Q: The target here is 9562_t:CDS:1, a protein from Paraglomus, a genus of soil fungi, and the sequence may be only one domain of it. The binder is a minibinder of 85 residues.
Target sequence: MEKWSSREDKALVKLYSVCGFQWITISHMLGTKSAYQCAQRWRNALQPGINTNSFTLFEREAVKELYCIHGARWSRISSCLPGRTPEMVKAVWEQMQAEERIRVQMSIQKLLN
Starting binder sequence: SSSSSASNAIKKSSYMRELLRIYRKFVKKLRKVEDDGGDEEIRAELEEKDEILIAIIREFFRAGAKGDAESAKEALELAKSVANN

In silico complex, binder last:
Amino acid sequence: MEKWSSREDKALVKLYSVCGFQWITISHMLGTKSAYQCAQRWRNALQPGINTNSFTLFEREAVKELYCIHGARWSRISSCLPGRTPEMVKAVWEQMQAEERIRVQMSIQKLLN
Amino acid sequence: SSSSSASNAIKKSSYMRELLRIYRKFVKKLRKVEDDGGDEEIRAELEEKDEILIAIIREFFRAGAKGDAESAKEALELAKSVANN
């Protein structure tokens, strides 16, 4: 049931090129897999390579919002961010928390001086 | 074009905030259904939509990385449709 033939993979790619990520529509046109199965195959088979660049400000804002949604579920957060592993997401979160702690500490120090 | 890069960054940030607001509201609904111990078919449907929404969000970030604000906006509109239907 979850096996994907070469023909199905090629059809999924073609349907994506036409429909984008309309997985419900793609599923109906493909006829052999659910919307969930189509989305999962796309993500797992076309998983982008690891992005070793520093997180952009856009990505850092996203990590903050996704943490509000999921908490410390790093795998869940990383699933939303192409090229970023759960370990990378955890590391950037911890870095951002450390930066905020320093910022608060410096603000307190200015107030005492 | 080059003169519009700041405008595209503003649009991308606005689209991201709206997309994640929609997703946050959806996840709250899913968790309420899980906590209430309700209809298993409804819970399974919402869990399937959750995976679809994650895939849409992932594609949103791919579009953003390419500077493709139009595809990012399309992802936002699709997420609205999936989350509300």
């Amino acid at each position: 049931m979850e096996k994907w033939s070469s023909r199905e993979d090629k059809a999924l790619v073609k349907l994506y090129s036409v429909c984008g990520f309309q997985w419900i529509t793609i599923s109906h046109m493909l006829g052999t897999k659910s919307a969930y199965q189509c989305a999962q195959r796309w993500r797992n088979a076309l998983q982008p390579g690891i992005n070793t660049n520093s997180f952009t400000l856009f990505e850092r804002e996203a990590v903050k919002e996704l943490y509000c949604i999921h908490g410390a579920r790093w795998s869940r957060i990383s699933s939303c961010l192409p090229g970023r592993t759960p370990e990378m997401v955890k590391a950037v979160w911890e870095q951002m928390q450390a930066e905020e702690r320093i910022r608060v500490q410096m603000s307190i120090q200015k107030l005492l001086n | 074009s080059s003169s519009s890069s700041a405008s595209n960054a503003i649009k991308k940030s606005s689209y991201m905030r709206e997309l994640l607001r929609i997703y946050r509201k959806f996840v709250k609904k899913l968790r309420k259904v899980e906590d209430d111990g309700g209809d298993e078919e409804i819970r399974a449907e919402l869990e399937e939509k959750d995976e679809i929404l994650i895939a849409i969000i992932r594609e949103f970030f791919r579009a953003g990385a390419k500077g493709d604000a139009e595809s990012a906006k399309e992802a936002l509109e699709l997420a609205k449709s999936v989350a509300n239907n």
What sort of site does the binder sit on?

A: A mostly greasy one with charges around it. The target's Phe58, Ala62, Leu66 and Ile69 lie along helices, and Cys80, Leu81 and Pro82 lie close by. Around them are the target's Arg43, Arg76 and Glu65, and further off its Tyr16, Phe21 and Tyr36. Structures and outcomes alike are computed by a prediction model, not measured, and real binding may differ.

Q: And how does the starting binder meet that site?

A: Mainly with its first two helices. On helix 1, binder Lys12 and Met16 lie against target Phe58, Leu20 against Leu66, and Tyr23, Arg24 and Val27 against Ile69. On helix 2, Asp50 pairs with target Arg76, Glu51 with Arg43, and Glu59 hydrogen-bonds to Tyr16 and Trp42, while Phe61 and Arg62 reach Pro82. Helix 3 adds a little contact with target Phe21 and Gln22. This binder is the first running best.

Q: Take Tyr23His on helix 1 with Arg58Asn and Phe61Tyr on helix 2. Which better describes this design: a stronger binder than the running best, or a weaker one?

A: A much weaker one, by prediction, so the starting binder stays the reference. Tyr23 touches target Ile69 and His70 and hydrogen-bonds to His70; His23 keeps the touch but loses the bond. Asn58 still hydrogen-bonds to the backbone of target Ser79 but no longer reaches Arg43. Tyr61 stays among Phe58, Ala62, Leu81 and Pro82 and gains a bond to the backbone of Phe58. One likely factor is the polar hydroxyl now sitting in a greasy pocket, though three replacements share the result.

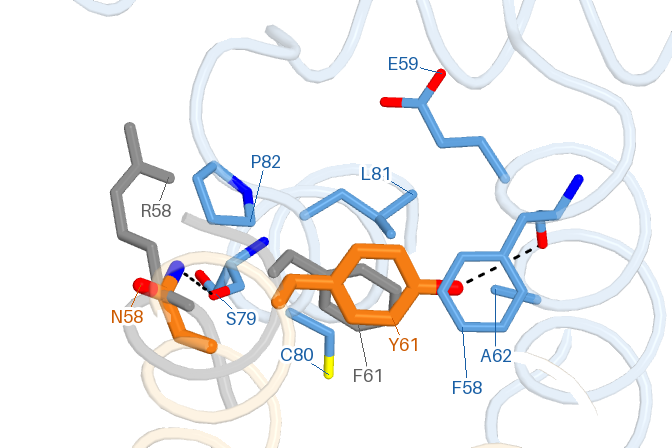
Binder replacements Phe61Tyr and Arg58Asn beside target residues Phe58, Ala62, Ser79, Cys80, Leu81 and Pro82, with the old side chains gray, the new ones orange and the target's blue. In every panel, a dashed line is a polar contact in that particular model; only those that persist from model to model count as bonds in the text.

Q: Next come Arg62Ser, on helix 2, and Glu70Asp, on helix 3. Where does this design stand relative to the running best in terms of binding the target?

A: Behind the reference, by prediction, and nothing is carried forward. Arg62 lies across target Pro48 and Pro82, whereas Ser62 only grazes Pro82. Residue 70 has no lasting contact with the target before or after. The short serine probably gives up surface that the long arginine covers, but the whole binder also shifts in its predicted placement, so the loss can't be pinned to one residue.

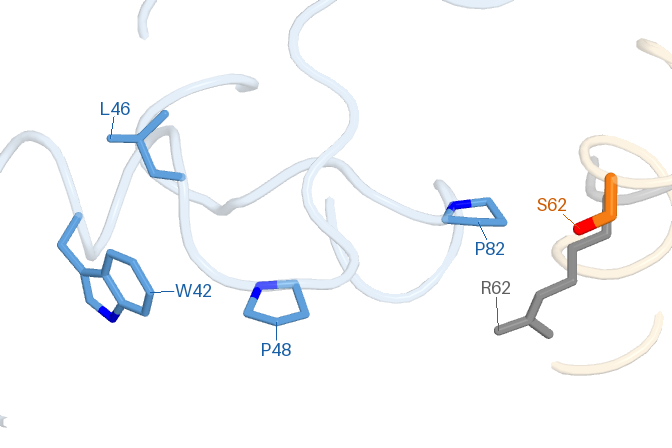
Binder replacement Arg62Ser near target residues Trp42, Leu46, Pro48 and Pro82.

Q: Now Lys12Leu on helix 1 is paired with Arg58Asn on helix 2, again on the starting binder. In what direction, if any, do they move binding to the target?

A: Upward, by prediction, so both are carried forward. Leu12 rests on target Phe58 just as Lys12 does, but as a greasy side chain on a greasy ring, which is a plausible gain. Asn58 gives up contact with target Arg43, keeps touching Cys80 and Pro82, and still hydrogen-bonds to the backbone of Ser79. How much each replacement contributes is not separated.

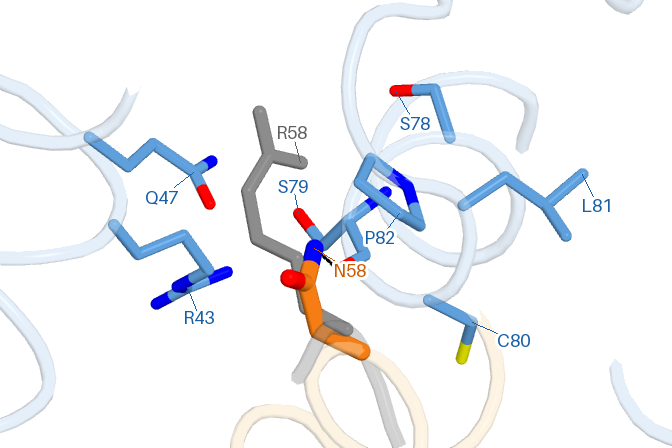
Binder replacement Arg58Asn near target residues Arg43, Gln47, Ser79, Cys80 and Pro82.

Q: On that new reference, Glu51Asp, Asn58Lys and Arg62Gln are made together, all on helix 2. How does the design stack up against the running best on binding?

A: Far behind it, in the prediction; all three are dropped. Asp51 gains a salt bridge with target Arg76, and neighboring Ile54 now touches that arginine too. Gln62 still touches Pro82. Lys58, however, loses both the hydrogen bond to the backbone of Ser79 and the contact with Cys80, keeping only Pro82. Losing that polar anchor may outweigh the new charge pair.

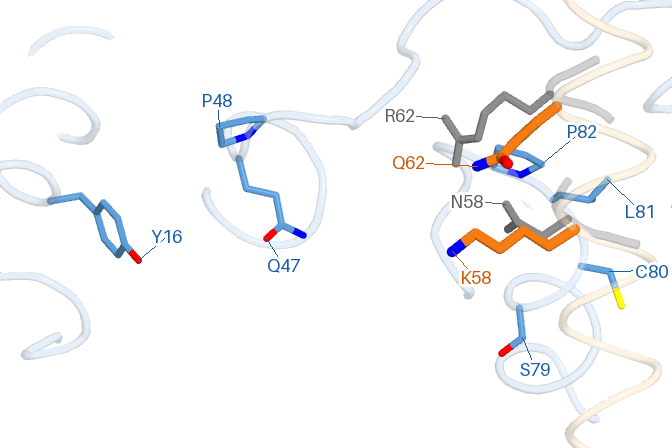
Binder replacements Asn58Lys and Arg62Gln near target residues Tyr16, Gln47, Pro48, Ser79, Cys80 and Pro82.

Q: Arg24Ile and Val27Ile on helix 1 come with Glu51Asp on helix 2. Does this set tend to improve or spoil binding to the target?

A: It tends to spoil it, and badly, by prediction; the reference is unchanged. In the running best, Arg24 and Val27 both lie on target Ile69, while Glu51 has no lasting contact. With the replacements, the model doesn't settle on a trustworthy placement, so there are no new contacts to read. The cause therefore stays open, even though isoleucine might look like a natural partner for Ile69.

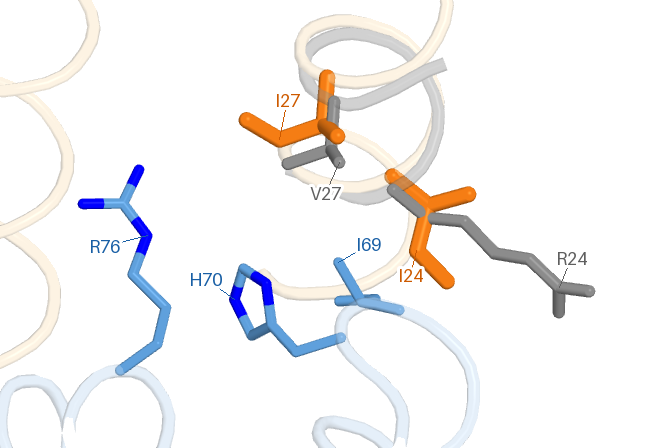
Binder replacements Val27Ile and Arg24Ile near target residues Ile69, His70 and Arg76.

Q: Two more on helix 2: Glu51Gln and Phe61Trp. Is binding to the target worse or better with them?

A: Much worse, as predicted, so Glu51 and Phe61 stay. Phe61 sits against target Ala62, Leu81 and Pro82; Glu51 makes no steady contact. Again the predicted placement of the changed binder is too uncertain to interpret. Tryptophan's bulk may be hard to fit at 61, but that is only a guess, and Glu51Gln could share the blame.

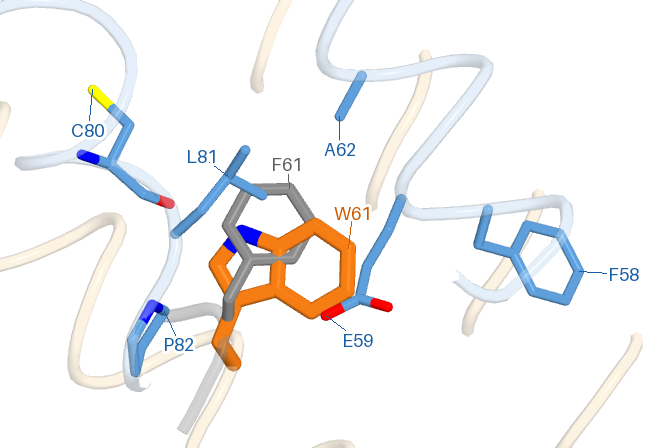
Binder replacement Phe61Trp near target residues Phe58, Glu59, Ala62, Cys80, Leu81 and Pro82.

Q: Leu20Tyr on helix 1, Phe61Leu on helix 2 and Ala75Asp on helix 3 form the next design. Is it a stronger binder than the running best, or a weaker one?

A: A far weaker one, the prediction says, and none of the three is kept. Tyr20 holds Leu20's contacts with target Ala62, Glu65 and Leu66 and adds Ile69, while binder Tyr23 loses its touch on Leu66. Leu61 keeps Ala62, Leu81 and Pro82 and adds Phe58. Residue 75 has no steady contact either way. These contacts don't explain so large a drop.

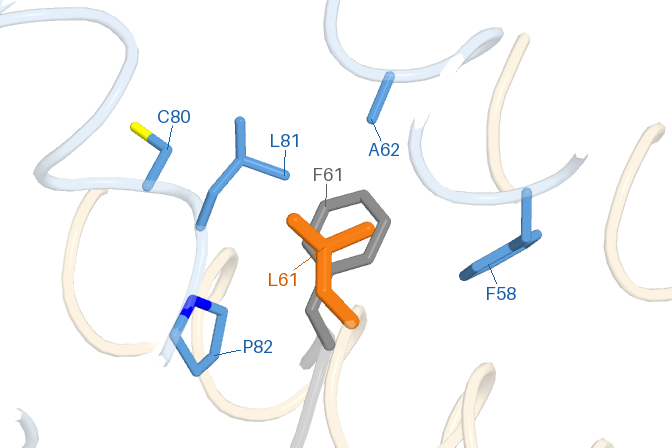
Binder replacement Phe61Leu near target residues Phe58, Ala62, Cys80, Leu81 and Pro82.

Q: What about Val27Leu on helix 1 with Asn58Tyr on helix 2? Where does that design stand relative to the running best?

A: Behind the reference, by prediction, so Val27 and Asn58 remain. Tyr58 spreads over target Arg43, Gln47, Cys80 and Pro82 and hydrogen-bonds to Gln47, but the bond to the backbone of Ser79 is gone. Leu27 has only a faint hold on Ile69 and His70, where Val27 lies firmly on Ile69. Binder Tyr23 also loses its bond to His70. More contact at 58 apparently doesn't make up for the polar bonds lost.

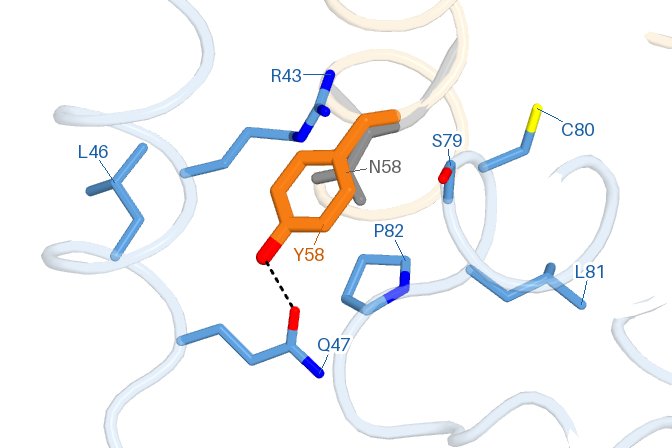
Binder replacement Asn58Tyr near target residues Arg43, Gln47, Ser79, Cys80 and Pro82.

Q: Helix 2 then takes three greasy side chains at once: Ala55Val, Asn58Leu and Arg62Leu. In what direction, if any, do they move binding?

A: Sharply downward, in the prediction, and the reference stands. Val55 gains contact with target Trp23, Tyr36 and Ala39, and Leu62 touches Trp42 as well as Pro82. Leu58 reaches Arg43 and Pro82 but can't hydrogen-bond to the backbone of Ser79 and leaves Cys80. Trading polar side chains for greasy ones beside arginine and exposed backbone is a likely cost, though no single replacement is isolated.

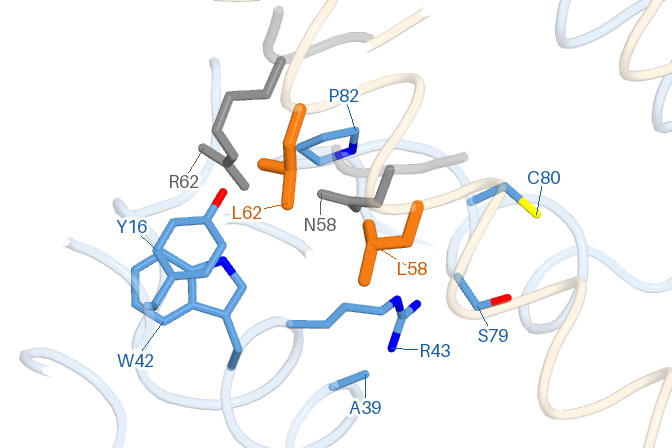
Binder replacements Asn58Leu and Arg62Leu near target residues Tyr16, Trp42, Arg43, Ser79, Cys80 and Pro82.

Q: Phe61Tyr returns, this time with Arg62Ala beside it on helix 2. How does this design stack up against the running best?

A: Far behind it, by prediction; Phe61 and Arg62 are retained. Tyr61 keeps target Ala62, Leu81 and Pro82 and adds Phe58, so contact alone doesn't account for the fall. Ala62 of the binder, by contrast, hardly reaches Pro82, and binder Met16 loses its touch on the target's own Ala62. A hydroxyl among greasy residues and a side chain cut short are both plausible costs.

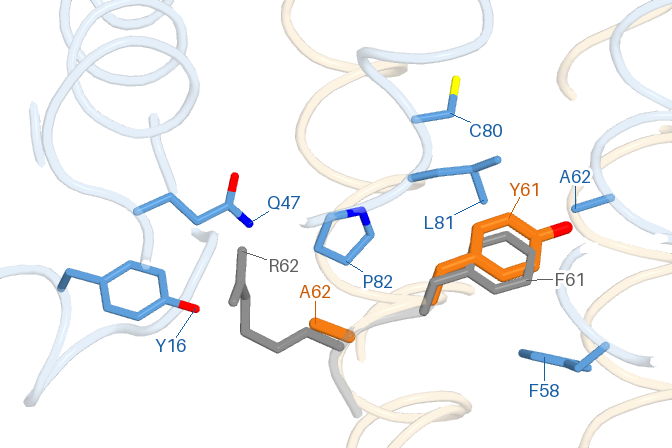
Binder replacements Phe61Tyr and Arg62Ala near target residues Tyr16, Gln47, Phe58, Ala62, Cys80, Leu81 and Pro82.

Q: Consider Arg24Met on helix 1, Phe61Ile on helix 2 and Glu74Ser on helix 3. Do they tend to improve or spoil binding to the target?

A: They tend to improve it, by prediction, and all three are carried forward. Met24 lies on target Ile69, as Arg24 does, and adds Cys68. Ile61 keeps Ala62, Leu81 and Pro82 and adds Phe58 and Cys80, although binder Leu20 lets go of Ala62. Residue 74 has no steady contact before or after. Greasy, flexible methionine on Ile69 and compact isoleucine in the pocket both suit their surroundings, but their shares are unknown.

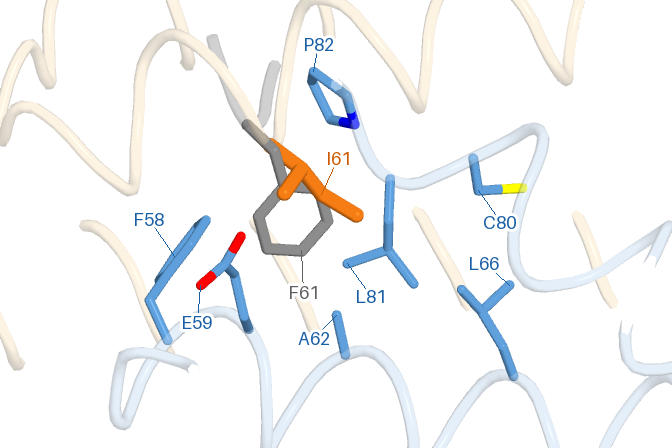
Binder replacement Phe61Ile near target residues Phe58, Ala62, Leu66, Cys80, Leu81 and Pro82.

Q: With isoleucine now at 61, the next design has Ile61Tyr plus Ala44Lys, which sits near the start of helix 2. Is binding to the target worse or better?

A: Much worse, the model predicts, so Ile61 and Ala44 stay. Tyr61 still touches target Phe58, Ala62, Leu81 and Pro82 but loses Cys80, and binder Met16 again loses Ala62. Residue 44 has no lasting contact in either version. The likeliest reason is once more the polar hydroxyl in a greasy pocket, though Ala44Lys is not ruled out.

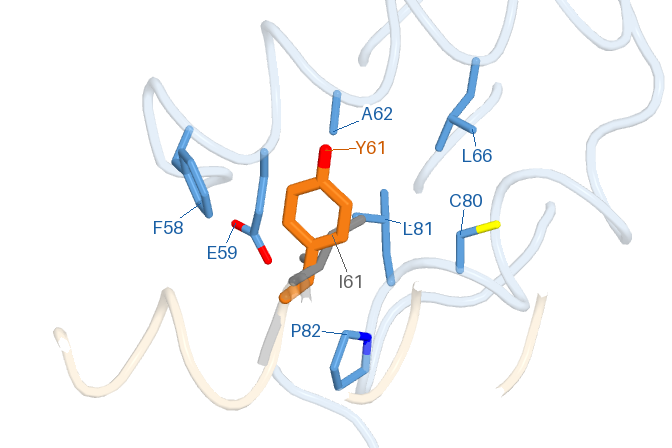
Binder replacement Ile61Tyr near target residues Phe58, Ala62, Leu66, Cys80, Leu81 and Pro82.

Q: Met16Ala on helix 1 goes with Glu70Asp on helix 3. A stronger binder than the running best, or a weaker one?

A: A much weaker one, by prediction, and neither is kept. Met16 covers target Phe58, Glu61 and Ala62; Ala16 touches Phe58 alone. Residue 70 doesn't meet the target in either version. The small alanine probably leaves greasy surface uncovered that methionine fills.

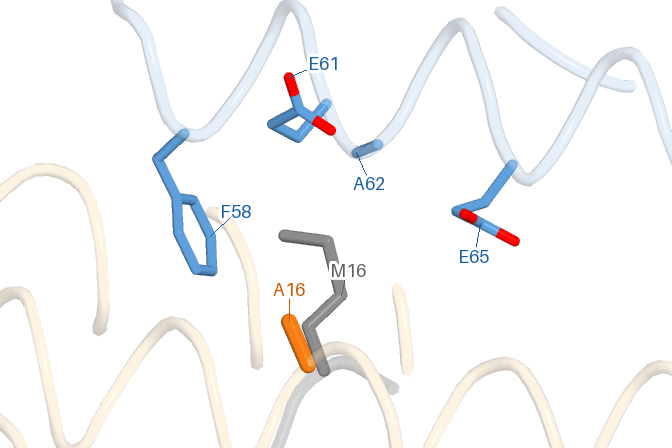
Binder replacement Met16Ala near target residues Phe58, Glu61, Ala62 and Glu65.

Q: Asp50Glu on helix 2 and Ala79His on helix 3 come next. Where does this design stand relative to the running best?

A: Ahead of the reference, by prediction, so Glu50 and His79 are carried forward. Glu50 keeps the salt bridge that Asp50 makes with target Arg76, with the same charge on a longer side chain. Residue 79 has no steady contact before or after. The listed contacts don't show where the gain comes from.

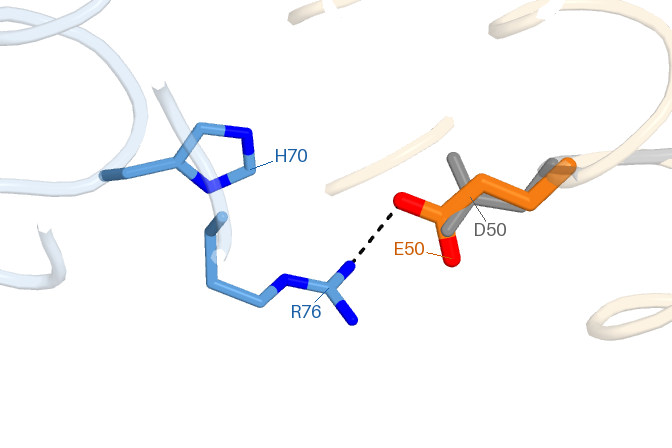
Binder replacement Asp50Glu near target residues His70 and Arg76.

Q: Back on helix 1, Met24Leu is tried with Ile56Thr on helix 2. In what direction, if any, does binding move?

A: No clear direction; it is predicted to stay about where it is, and the reference is left as it was. Leu24 lies on target Ile69 just as Met24 does, and residue 56 makes no steady contact in either form. One greasy side chain seems able to stand in for the other here.

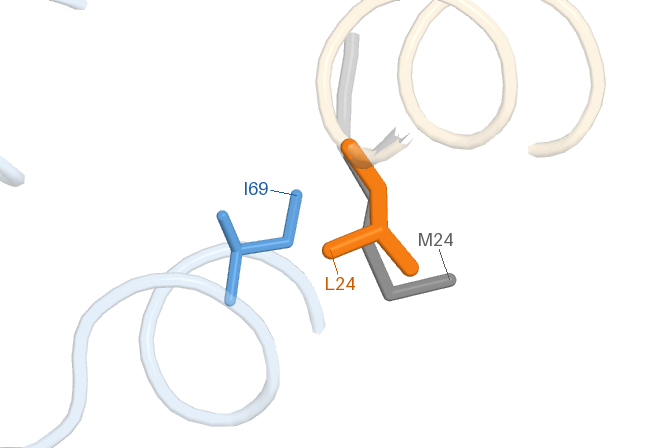
Binder replacement Met24Leu near target residue Ile69.

Q: Ile56Glu and Arg62Tyr are both on helix 2. How does this design stack up against the running best?

A: Behind it, by prediction; Ile56 and Arg62 remain. In the current reference Arg62 hydrogen-bonds to target Gln47 as well as touching Pro82. Tyr62 keeps Pro82 but loses that bond. Elsewhere binder Glu51 gains a salt bridge with Arg76, which Ile54 now touches, and Ile61 meets Ala62. Residue 56 stays clear of the target. The lost polar bond is a reasonable suspect, despite the gains around it.

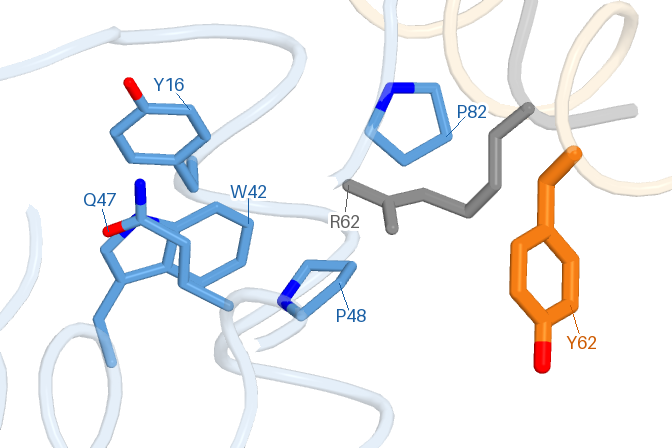
Binder replacement Arg62Tyr near target residues Tyr16, Trp42, Gln47, Pro48 and Pro82.

Q: Leu12Met on helix 1 joins Glu48Pro and Arg62His on helix 2. Does this set tend to improve or spoil binding?

A: It tends to spoil it, by prediction, and the reference holds. Met12 still lies on target Phe58. Pro48, though, loses Glu48's contact with target Tyr36, and His62 loses the bond to Gln47 and barely meets Pro82. The shorter reach at 62 may matter, as may the proline, which fits poorly within most helices.

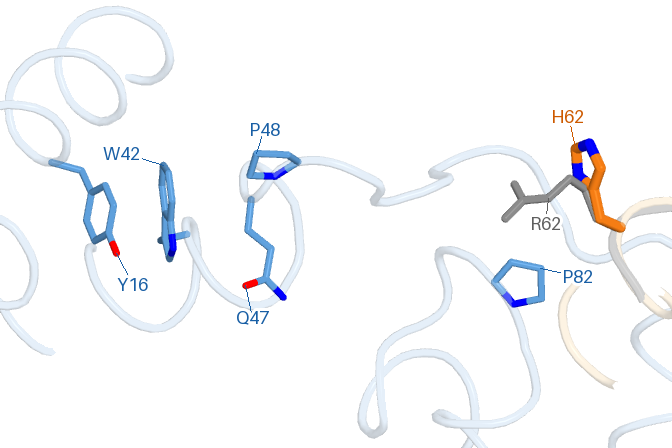
Binder replacement Arg62His near target residues Tyr16, Trp42, Gln47, Pro48 and Pro82.

Q: Two lysines follow: Gly64Lys toward the end of helix 2 and Ser74Lys on helix 3. Is binding to the target worse or better with them?

A: Much worse, the prediction says, so Gly64 and Ser74 stay. Lys64 settles on target Phe58, where Gly64 only skims it, and binder Leu12 loses its own place on that ring. Lys74 comes just within reach of Phe21, and Glu51 pairs with Arg76. A charged chain may be displacing a greasy one at Phe58, a poor exchange.

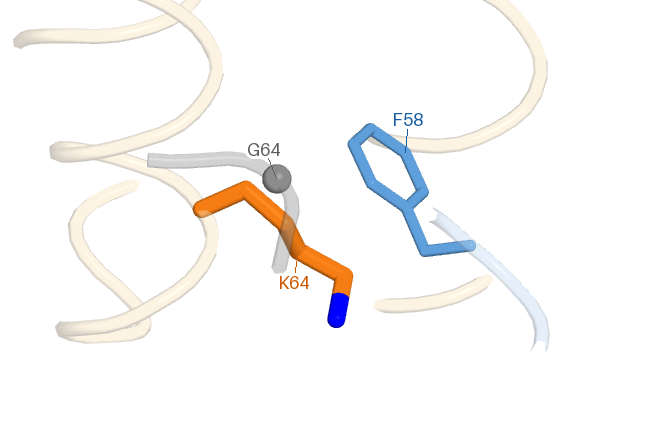
Binder replacement Gly64Lys near target residue Phe58.

Q: One more design has Ala55Val and Ala65Phe on helix 2 with Leu78Ile on helix 3. A stronger binder than the running best, or a weaker one?

A: A weaker one, by prediction, and nothing is carried forward. Val55 firms up a slight touch on target Trp23 and Ala39, Phe65 stays on Glu59 as Ala65 does, and Ile78 adds Phe21 to Gln22. Contact is kept or gained at every position, so the contacts don't explain the loss.

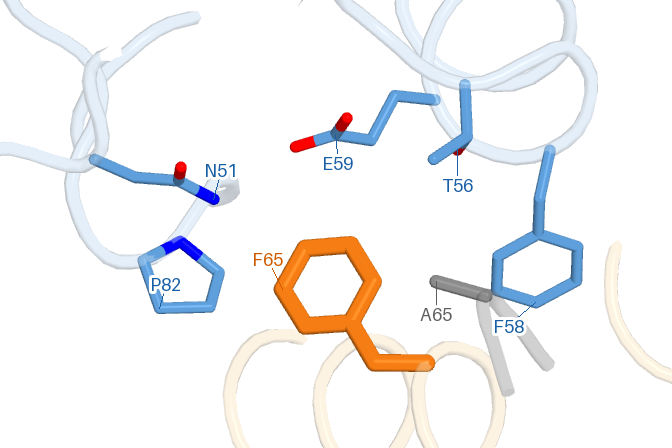
Binder replacement Ala65Phe near target residues Asn51, Thr56, Phe58, Glu59 and Pro82.

Q: Which design finishes as the overall best, then?

A: The one carrying Lys12Leu, Arg58Asn, Arg24Met, Phe61Ile, Glu74Ser, Asp50Glu and Ala79His. It is predicted to bind far better than the starting binder, and its modelled interface is confident.
Final binder sequence: SSSSSASNAIKLSSYMRELLRIYMKFVKKLRKVEDDGGDEEIRAELEEKEEILIAIINEFIRAGAKGDAESAKSALELHKSVANN

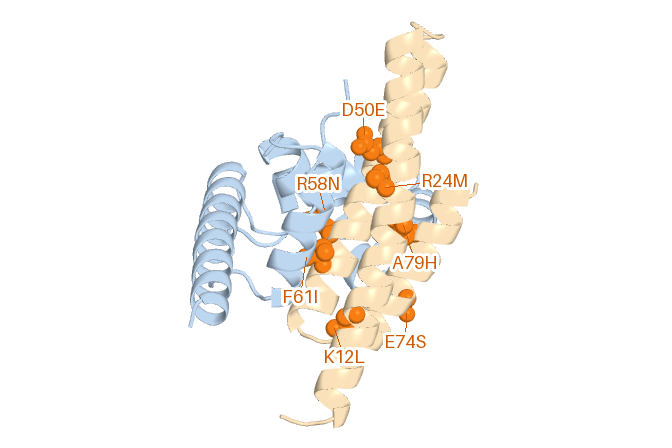
The whole final complex, with the target pale blue, the binder pale orange and the side chains that differ from the start shown as orange spheres.

Q: What does this target want from a binder?

A: The predictions favor greasy side chains on helix 1: leucine at 12 and methionine at 16 for target Phe58, and methionine or leucine at 24 for Ile69. Tyr23 is worth keeping for its bond to His70, and Val27 for its place on Ile69; the larger side chains tried at 27 appear only in weaker designs. On helix 2, an acid at 50 answers target Arg76. Asn58 suits its spot because it bonds to the backbone of Ser79, which lysine, tyrosine and leucine there all fail to do.

Q: And the rest of helix 2, and what to avoid?

A: Position 61 faces a greasy pocket, where isoleucine is favored and tyrosine appears in a much weaker design each time. Arg62 should stay: serine, glutamine, leucine, alanine, tyrosine and histidine all come with predicted losses. Avoid shortening Met16, adding lysine near Phe58, or assuming that more contact means tighter binding, since valine at 55 gains contact in two designs that both fall behind. Most of these replacements were made in company, so these are leanings of the predictions, not proven rules.